Q: The target is glycerophosphoryl diester phosphodiesterase from Myxococcota: MMILAHRGASDAYLENTLPAFLHALERGADGVELDVQLSRDGEVVVFHDPDLIRLAGRQQRIEHTTWDELAQVQLHRNQRIPRLADLLAAYPTDRWLNVELKAGGPAVAQKTVALLAGRPKVILSSFDPRLLLAARAAGSAYEHALLLAAQSPPFLHVGGAQAFGCGAVHLDHRLTTAATVARYHAQGLVVGVWTVNGLLRKQEVAAWGVDRIITDCP

The starting nanobody is: QGQLVESGGGLVQPGGSLRLSCADAGSFANVRAVGWYRQAPGKERELVARINEEGRAIYADFVKGRFTISRDNAKSTLYLQMNSLKPEDTAMYYCAKRYAAGVRFGQLYWGQGTRVTVSA

Co-folded model of the target and the binder:
């Protein structure tokens, strides 16, 4: 079973920052999960929310803000927003990297695939299967994982991973049972579950034979 | 070719053991995961065990420590050691692989199967 740190060791460091990612690896995580989206001028930035409210107290949206402006933003705990390119320069190639495509249309997929070219041990994921198709069209040779939650359209739960060429599903742990895991496994899919933080819940999902746990506390 | 060929099935008494083998004419070097599946008559196919490229195994809940999966990348061979066999383990057993890259990612490539029968 693989352990992926959700936005890094986000229980100890600010999410989606290099210290959080490197600390997760020091704790023995097999890899990290991170979120990417585009700035107004097309830089691939590592950041989860569409705006700066929660992590910087600012009303700005990422998609409406240039990289030069984003580079000046001070996040909580005296952190900065990383570019994906800068993160990749510091992240080891012998640990897993799960990159979630959040927003930016086909361009986020194209630019992310280009930045990842030649890197081993990568998983691309998204709630939006169109972004995963765009990544494949851009030449992605990586495993794609379809993210599924309660609000995901019902047809994606039934056959979305196969329809969109994914080798994995990453499921909300609250929707997941032993039968759910068995059903996706029967389709030949890898099953990951997120976000699993409780020790008892980690043990329970592990007993069902899930392939991956995505956790804030690796 | 990438053809998967299973062997080692047969008839065994309850409580007995079998060792299944799956040979791949291709290389496991480009294969992200290989696994064993089973299908009993009138039932849906189910995962038994899978092992990834790093040698980490997962098992279906019904295995309960009775089976062990292993892979030999040098020989491109997958094994399933099956101990403490029960009548409900009676099925066709298939090996399957999934490629690490390319537009075929997400598809399983199946072997032809080997029959396991557990009866008194």
């Amino acid at each position: 079973m693989m352990i992926l740190a959700h936005r890094g060791a986000s229980d100890a460091y600010l999410e989606n920052t290099l210290p959080a990612f490197l600390h997760a690896l020091e704790r023995g995580a097999d890899g990290v999960e991170l979120d990417v989206q585009l700035s107004r001028d097309g830089e691939v930035v590592v950041f989860h929310d569409p705006d700066l409210i929660r992590l910087a107290g600012r009303q700005q949206r990422i998609e409406h803000t240039t990289w030069d402006e984003l580079a000046q933003v001070q996040l909580h705990r005296n952190q900065r927003i990383p570019r994906l390119a800068d993160l990749l320069a510091a992240y080891p190639t012998d640990r897993w990297l799960n990159v979630e495509l959040k927003a930016g249309g086909p361009a986020v997929a194209q630019k992310t695939v280009a930045l990842l070219a030649g890197r081993p041990k990568v998983i691309l994921s998204s709630f939006d299967p169109r972004l995963l198709l765009a990544a494949r069209a851009a030449g992605s040779a990586y495993e794609h994982a379809l993210l599924l939650a309660a609000q995901s359209p019902p047809f994606l739960h039934v056959g979305g991973a196969q329809a969109f060429g994914c080798g994995a599903v990453h499921l909300d742990h609250r929707l997941t049972t032993a039968a759910t895991v068995a059903r996706y496994h029967a389709q030949g899919l890898v099953v990951g579950v997120w976000t699993v933080n409780g020790l008892l819940r980690k043990q329970e999902v592990a007993a069902w034979g899930v392939d991956r746990i995505i956790t804030d506390c690796p | 070719q990438g053809q998967l060929v299973e062997s080692g099935g047969g008839l065994v008494q309850p409580g007995g053991s079998l060792r299944l083998s799956c040979a791949d004419a291709g290389s496991f070097a480009n294969v992200r995961a290989v696994g064993w599946y089973r299908q009993a008559p009138g039932k849906e196919r189910e995962l038994v065990a899978r092992i990834n490229e790093e040698g980490r195994a997962i098992y279906a809940d019904f295995v309960k420590g009775r089976f062990t999966i292993s892979r030999d990348n040098a020989k491109s061979t997958l094994y399933l050691q099956m101990n403490s066999l029960k009548p409900e383990d009676t099925a066709m057993y298939y090996c399957a692989k999934r490629y690490a890259a390319g537009v075929r990612f997400g598809q399983l490539y199946w072997g032809q199967g080997t029959r396991v029968t557990v009866s008194a």

A: Every structure here is computed, and every binding outcome is inferred from those models rather than measured.

Q: Numbering each chain sequentially, what does the nanobody swap pair Ile58His/Leu108Thr do?

A: It is predicted to impair binding severely. In the parent sequence, CDR2's Ile58 rests against target Asp211 and CDR3's Leu108 against target Gly188. Polar replacements may spoil that packing, but no reliable pose emerges to confirm it. Neither is kept.

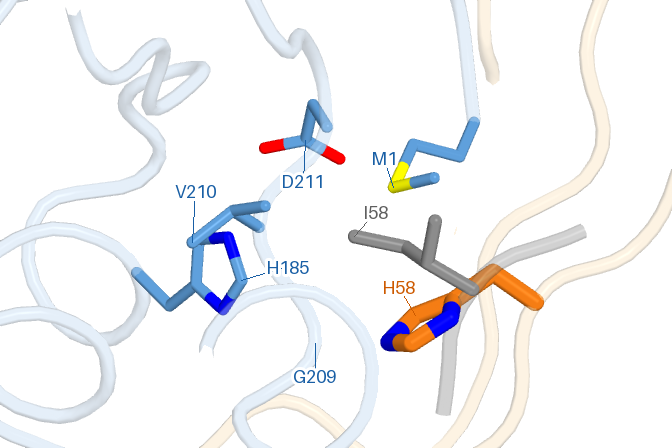
Ile58His near target His185, Gly209 and Asp211, with the old side chain gray, the new one orange and target residues blue. Throughout, dashed lines are the polar contacts of just the one model drawn; the text follows the consensus of the predictions, so the two can differ.

Q: What about Glu53Asp/Val103Trp?

A: This design is predicted to improve binding and becomes the parent sequence. In CDR3, Val103 has no stable partner, whereas Trp103 lies against target Arg136, on a helix. In CDR2, Asp53 gives up only a faint touch on target Trp96. An aromatic ring suits arginine and may explain the gain, though neither swap is tested alone.

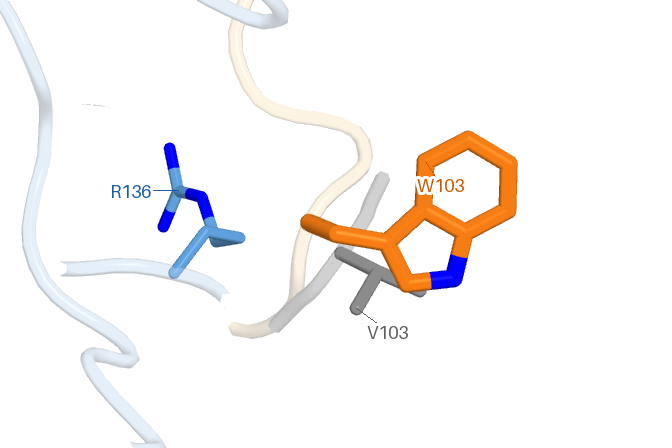
Val103Trp beside target Arg136.

Q: And Glu54Trp/Arg56Lys/Gly102Leu?

A: These are predicted to diminish binding sharply, so they are dropped. The parent's CDR2 forms salt bridges from Glu54 to target Lys121 and from Arg56 to target Asp30, and Glu54 also hydrogen-bonds to target Trp96. Gly102 only grazes the target. Lost charge, altered reach or added bulk could each matter, but the variant cannot be placed confidently.

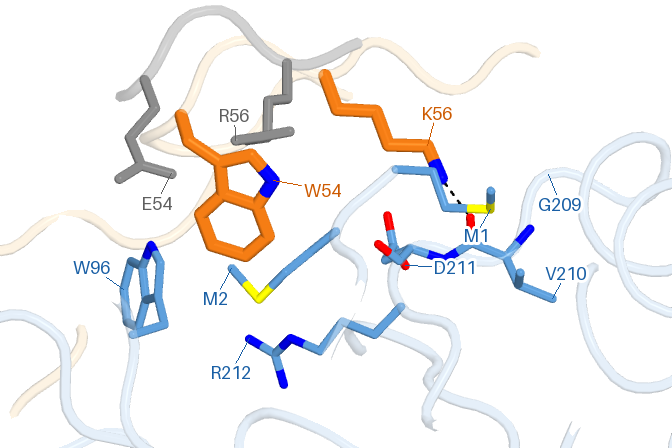
Glu54Trp/Arg56Lys near target Met1, Met2, Trp96 and Asp211.

Q: How does Arg32Tyr/Ile58Ser/Arg98Trp fare?

A: It is predicted to impair binding greatly, and the parent sequence stands. CDR1's Arg32 makes little contact beforehand, but Ile58 meets target His185 and Asp211, and CDR3's Arg98 hydrogen-bonds to the backbone of target Gly167. Small serine and rigid tryptophan may not reproduce those interactions, though the new pose is uncertain.

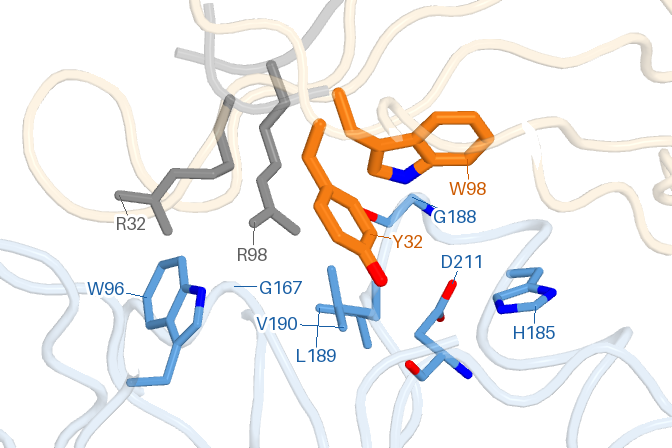
Arg32Tyr/Arg98Trp with target Trp96, Gly167 and Gly188.

Q: What follows from Arg56Asn/Tyr59Gln/Phe105Tyr?

A: The set is predicted to diminish binding and is not kept. Neutral asparagine cannot replace Arg56's salt bridge to target Asp30, which is one possible cause. The parent's Tyr59 brushes target Trp208 and Gly209, while Phe105 covers the target loop from Ala141 to Glu143. Where their more polar replacements sit is unresolved.

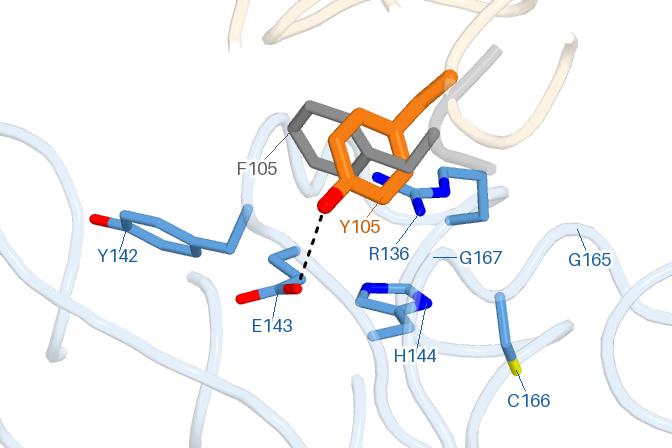
Phe105Tyr near target Arg136, Tyr142 and Glu143.

Q: What does Asn52Tyr/Gly102Val/Leu108Gln do?

A: It is predicted to boost binding greatly, and all three swaps carry forward. In CDR2, Asn52 has no lasting contact, but Tyr52 both packs against target Asp211 and hydrogen-bonds to it, as a ring bearing a hydroxyl can. Val102 has no steady partner, and Gln108 only skims target Gly188.

Elsewhere, binder Arg32 settles against target Trp96 and Arg56 against target Met2, while Glu54's salt bridge and Trp103's packing disappear. Tyr52 is a plausible contributor, but its share cannot be separated.

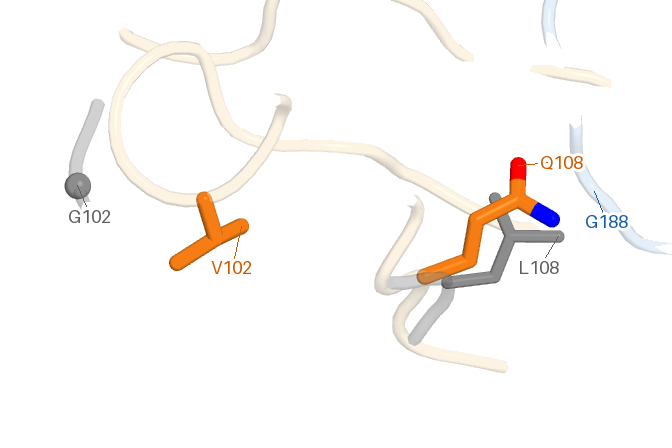
Gly102Val/Leu108Gln with target Gly188, the old binder overlaid on the new pose.

Q: And Arg32Tyr/Arg104Leu?

A: Together they are predicted to impair binding severely, leaving the parent sequence unchanged. There, Arg32 lies against target Trp96, and CDR3's Arg104 meets target Arg136 through packing and a backbone hydrogen bond. Leucine might disturb that loop arrangement, but without a dependable pose the cause stays open.

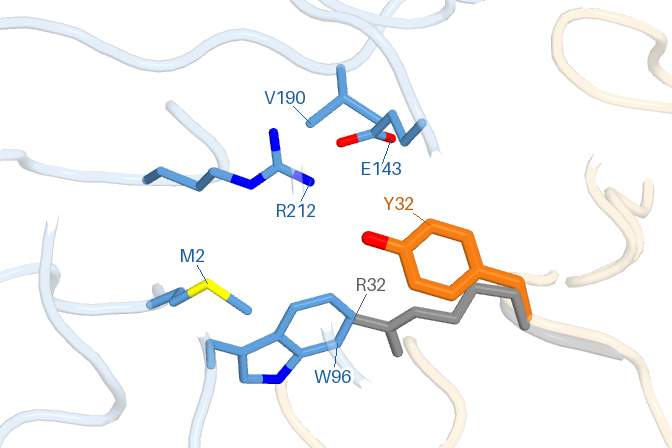
Arg32Tyr near target Trp96, Glu143 and Arg212, overlaid on the parent's pose.

Q: What about Arg32Tyr/Ala100Arg/Ala101Asn?

A: This combination is predicted to improve binding and becomes the parent sequence. Tyr32 keeps the packing on target Trp96, now with a neutral aromatic side chain. In CDR3, Arg100 finds no stable partner and Asn101 gains just a light touch on target Ala141, so the contacts explain little. Since Tyr32 is tolerated here, Arg104Leu looks the likelier problem in the previous design.

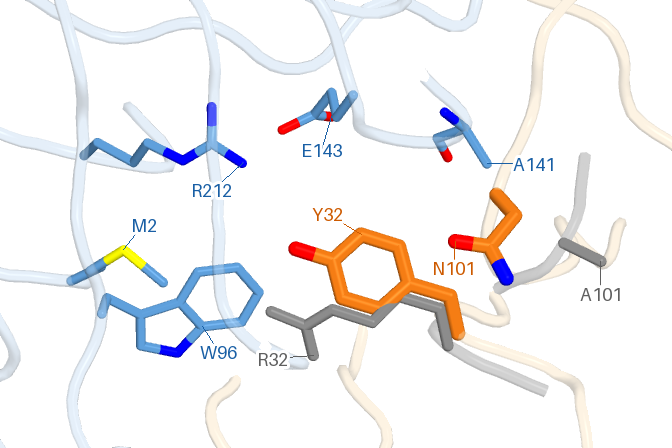
Arg32Tyr/Ala101Asn with target Trp96, Ala141 and Glu143.

Q: How does Asn101Leu/Phe105Gly compare?

A: It is predicted to leave binding about the same and is not adopted. Leu101 gains packing on target Tyr142, while removing Phe105's ring trades packing on target Ala161, Gln162 and Gly165 for glancing contacts. A hydrophobic gain and loss may cancel.

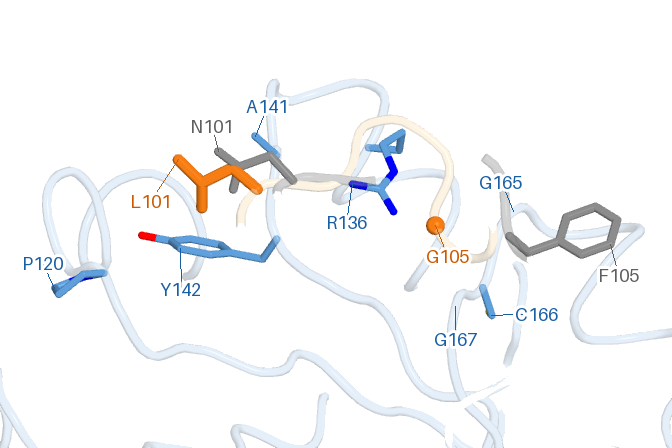
Asn101Leu/Phe105Gly near target Ala141, Tyr142 and Gly165.

Q: What happens with Tyr52Asn/Arg56Tyr/Trp103Tyr?

A: The design is predicted to diminish binding steeply and is discarded. It removes the tyrosine bonded to target Asp211, the positive charge paired with target Asp30 and the large ring against target Arg136. Weaker engagement of both aspartates is a reasonable explanation, although no trustworthy pose shows it.

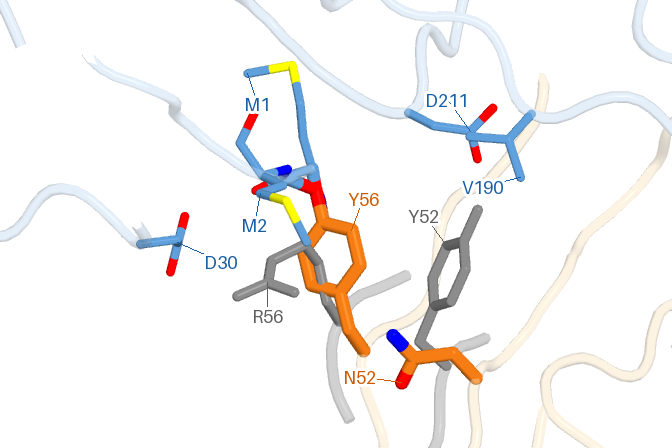
Tyr52Asn/Arg56Tyr with target Met2, Asp30 and Asp211.

Q: And Arg56Tyr/Arg98Tyr/Val102Ile?

A: These swaps are predicted to impair binding heavily, and none is retained. The parent's Val102 has no steady contact, but Arg56 pairs with target Asp30 and Arg98 bonds to the target backbone at Gly167 and Gly188. Tyrosine lacks arginine's charge and multiple hydrogen-bond donors, which may be why no convincing complex appears.

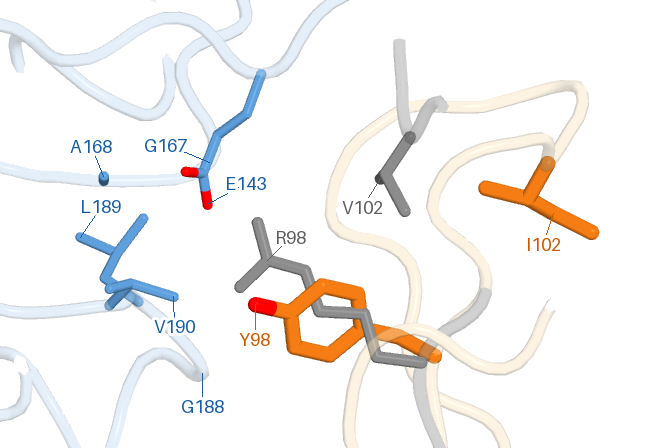
Arg98Tyr/Val102Ile near target Glu143, Gly167 and Gly188, overlaid on the parent's pose.

Q: What does Ala33Leu/Glu54Asp do?

A: The pair is predicted to boost binding and joins the parent sequence. In CDR1, Leu33 just reaches Val190 on a target strand, where alanine has no stable contact. The shorter Asp54 loses a faint touch on target Trp96. Such small changes do not clearly account for the gain.

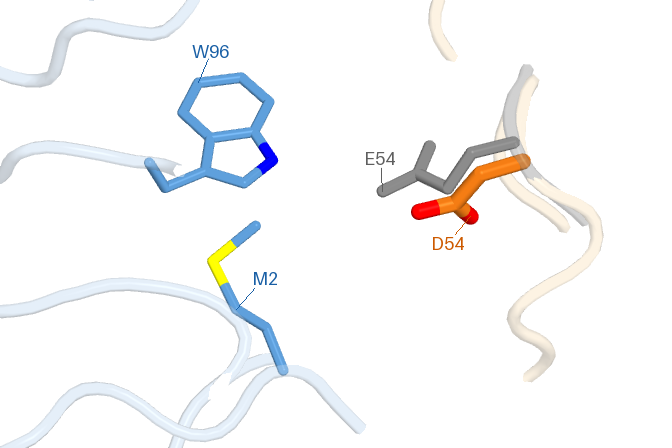
Glu54Asp near target Met2 and Trp96.

Q: How about Arg50Phe/Tyr59Ser?

A: That is predicted to diminish binding drastically, so the parent sequence stays. CDR2's Arg50 forms a salt bridge with target Asp211 and a hydrogen bond to the backbone of target Leu189, and a phenyl ring can make neither. Tyr59 only skims target Ala207 to Gly209, so losing Arg50 seems the likelier cause, though the variant has no reliable pose.

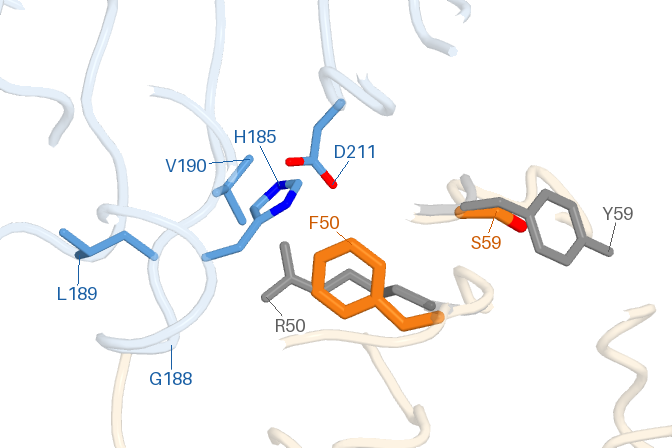
Arg50Phe/Tyr59Ser with target His185, Leu189 and Asp211, overlaid on the parent's pose.

Q: What comes of Arg50His/Tyr52Asn/Val102Tyr?

A: It is predicted to impair binding greatly and is set aside. Binder Arg50 and Tyr52 both hold target Asp211, which their shorter replacements may fail to reach. Val102 by now rests against target Glu143, where tyrosine could be crowded. The pose is too uncertain to distinguish these ideas.

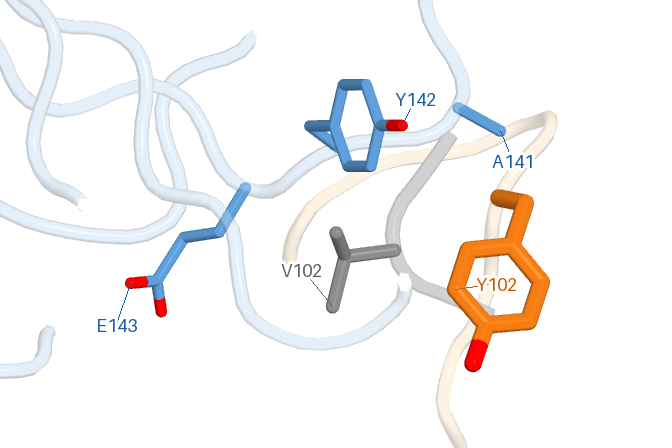
Val102Tyr near target Ala141, Tyr142 and Glu143, overlaid on the parent's pose.

Q: And Tyr32Ile/Ile58Val/Arg98Tyr?

A: This design is predicted to diminish binding sharply and is not carried forward. It removes the ring against target Trp96, shortens the side chain against target Gly209 and Asp211, and replaces the arginine bonded to target Gly167 and Gly188. With no confident placement, any of these could be responsible.

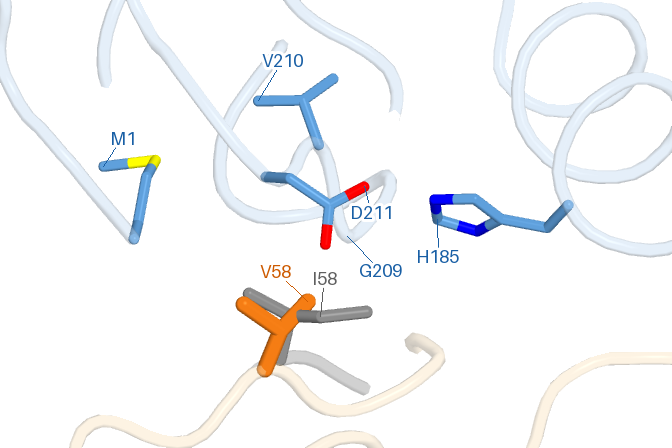
Ile58Val near target His185, Gly209 and Asp211.

Q: Which design is best overall?

A: The one carrying Arg32Tyr/Ala33Leu/Asn52Tyr/Glu53Asp/Glu54Asp/Ala100Arg/Ala101Asn/Gly102Val/Val103Trp/Leu108Gln. These swaps are predicted to improve binding greatly over the start, with a confidently modelled interface. Its sequence is: QGQLVESGGGLVQPGGSLRLSCADAGSFANVYLVGWYRQAPGKERELVARIYDDGRAIYADFVKGRFTISRDNAKSTLYLQMNSLKPEDTAMYYCAKRYRNVWRFGQQYWGQGTRVTVSA

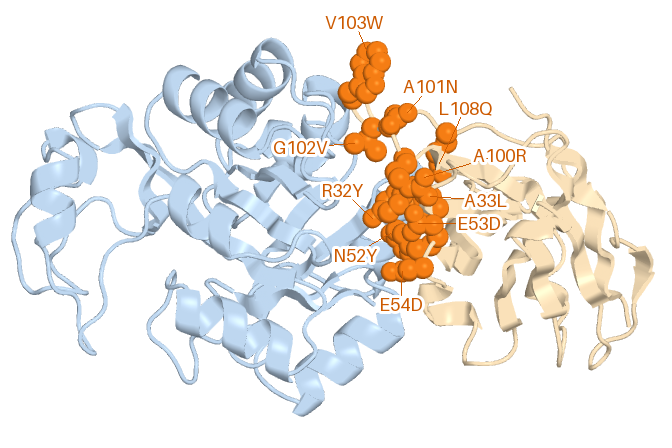
The whole final complex, with the target pale blue, the binder pale orange and side chains that differ from the start as orange spheres.

Q: What does this target want from a binder?

A: The predictions favor a CDR2 that surrounds target Asp211 with a positive Arg50, a hydrogen-bonding aromatic Tyr52 and a hydrophobic Ile58. They also favor arginine at binder position 98, bonding to the target backbone at Gly167 and Gly188, and at position 56, which ends up against target Met2 and pairs with target Asp30 in earlier designs.

Around these, binder Tyr32 packs against target Trp96, Val102 against target Glu143, and Phe105 against target Arg136 and Gly165, although that ring seems dispensable alongside Leu101. Framework Leu47 and Asp61 meet target His185 and Trp208, respectively.

The predictions disfavor replacing binder Arg50, Tyr52, Arg56, Ile58, Arg98 or Arg104. Every design that does so fares worse, though always with other swaps present.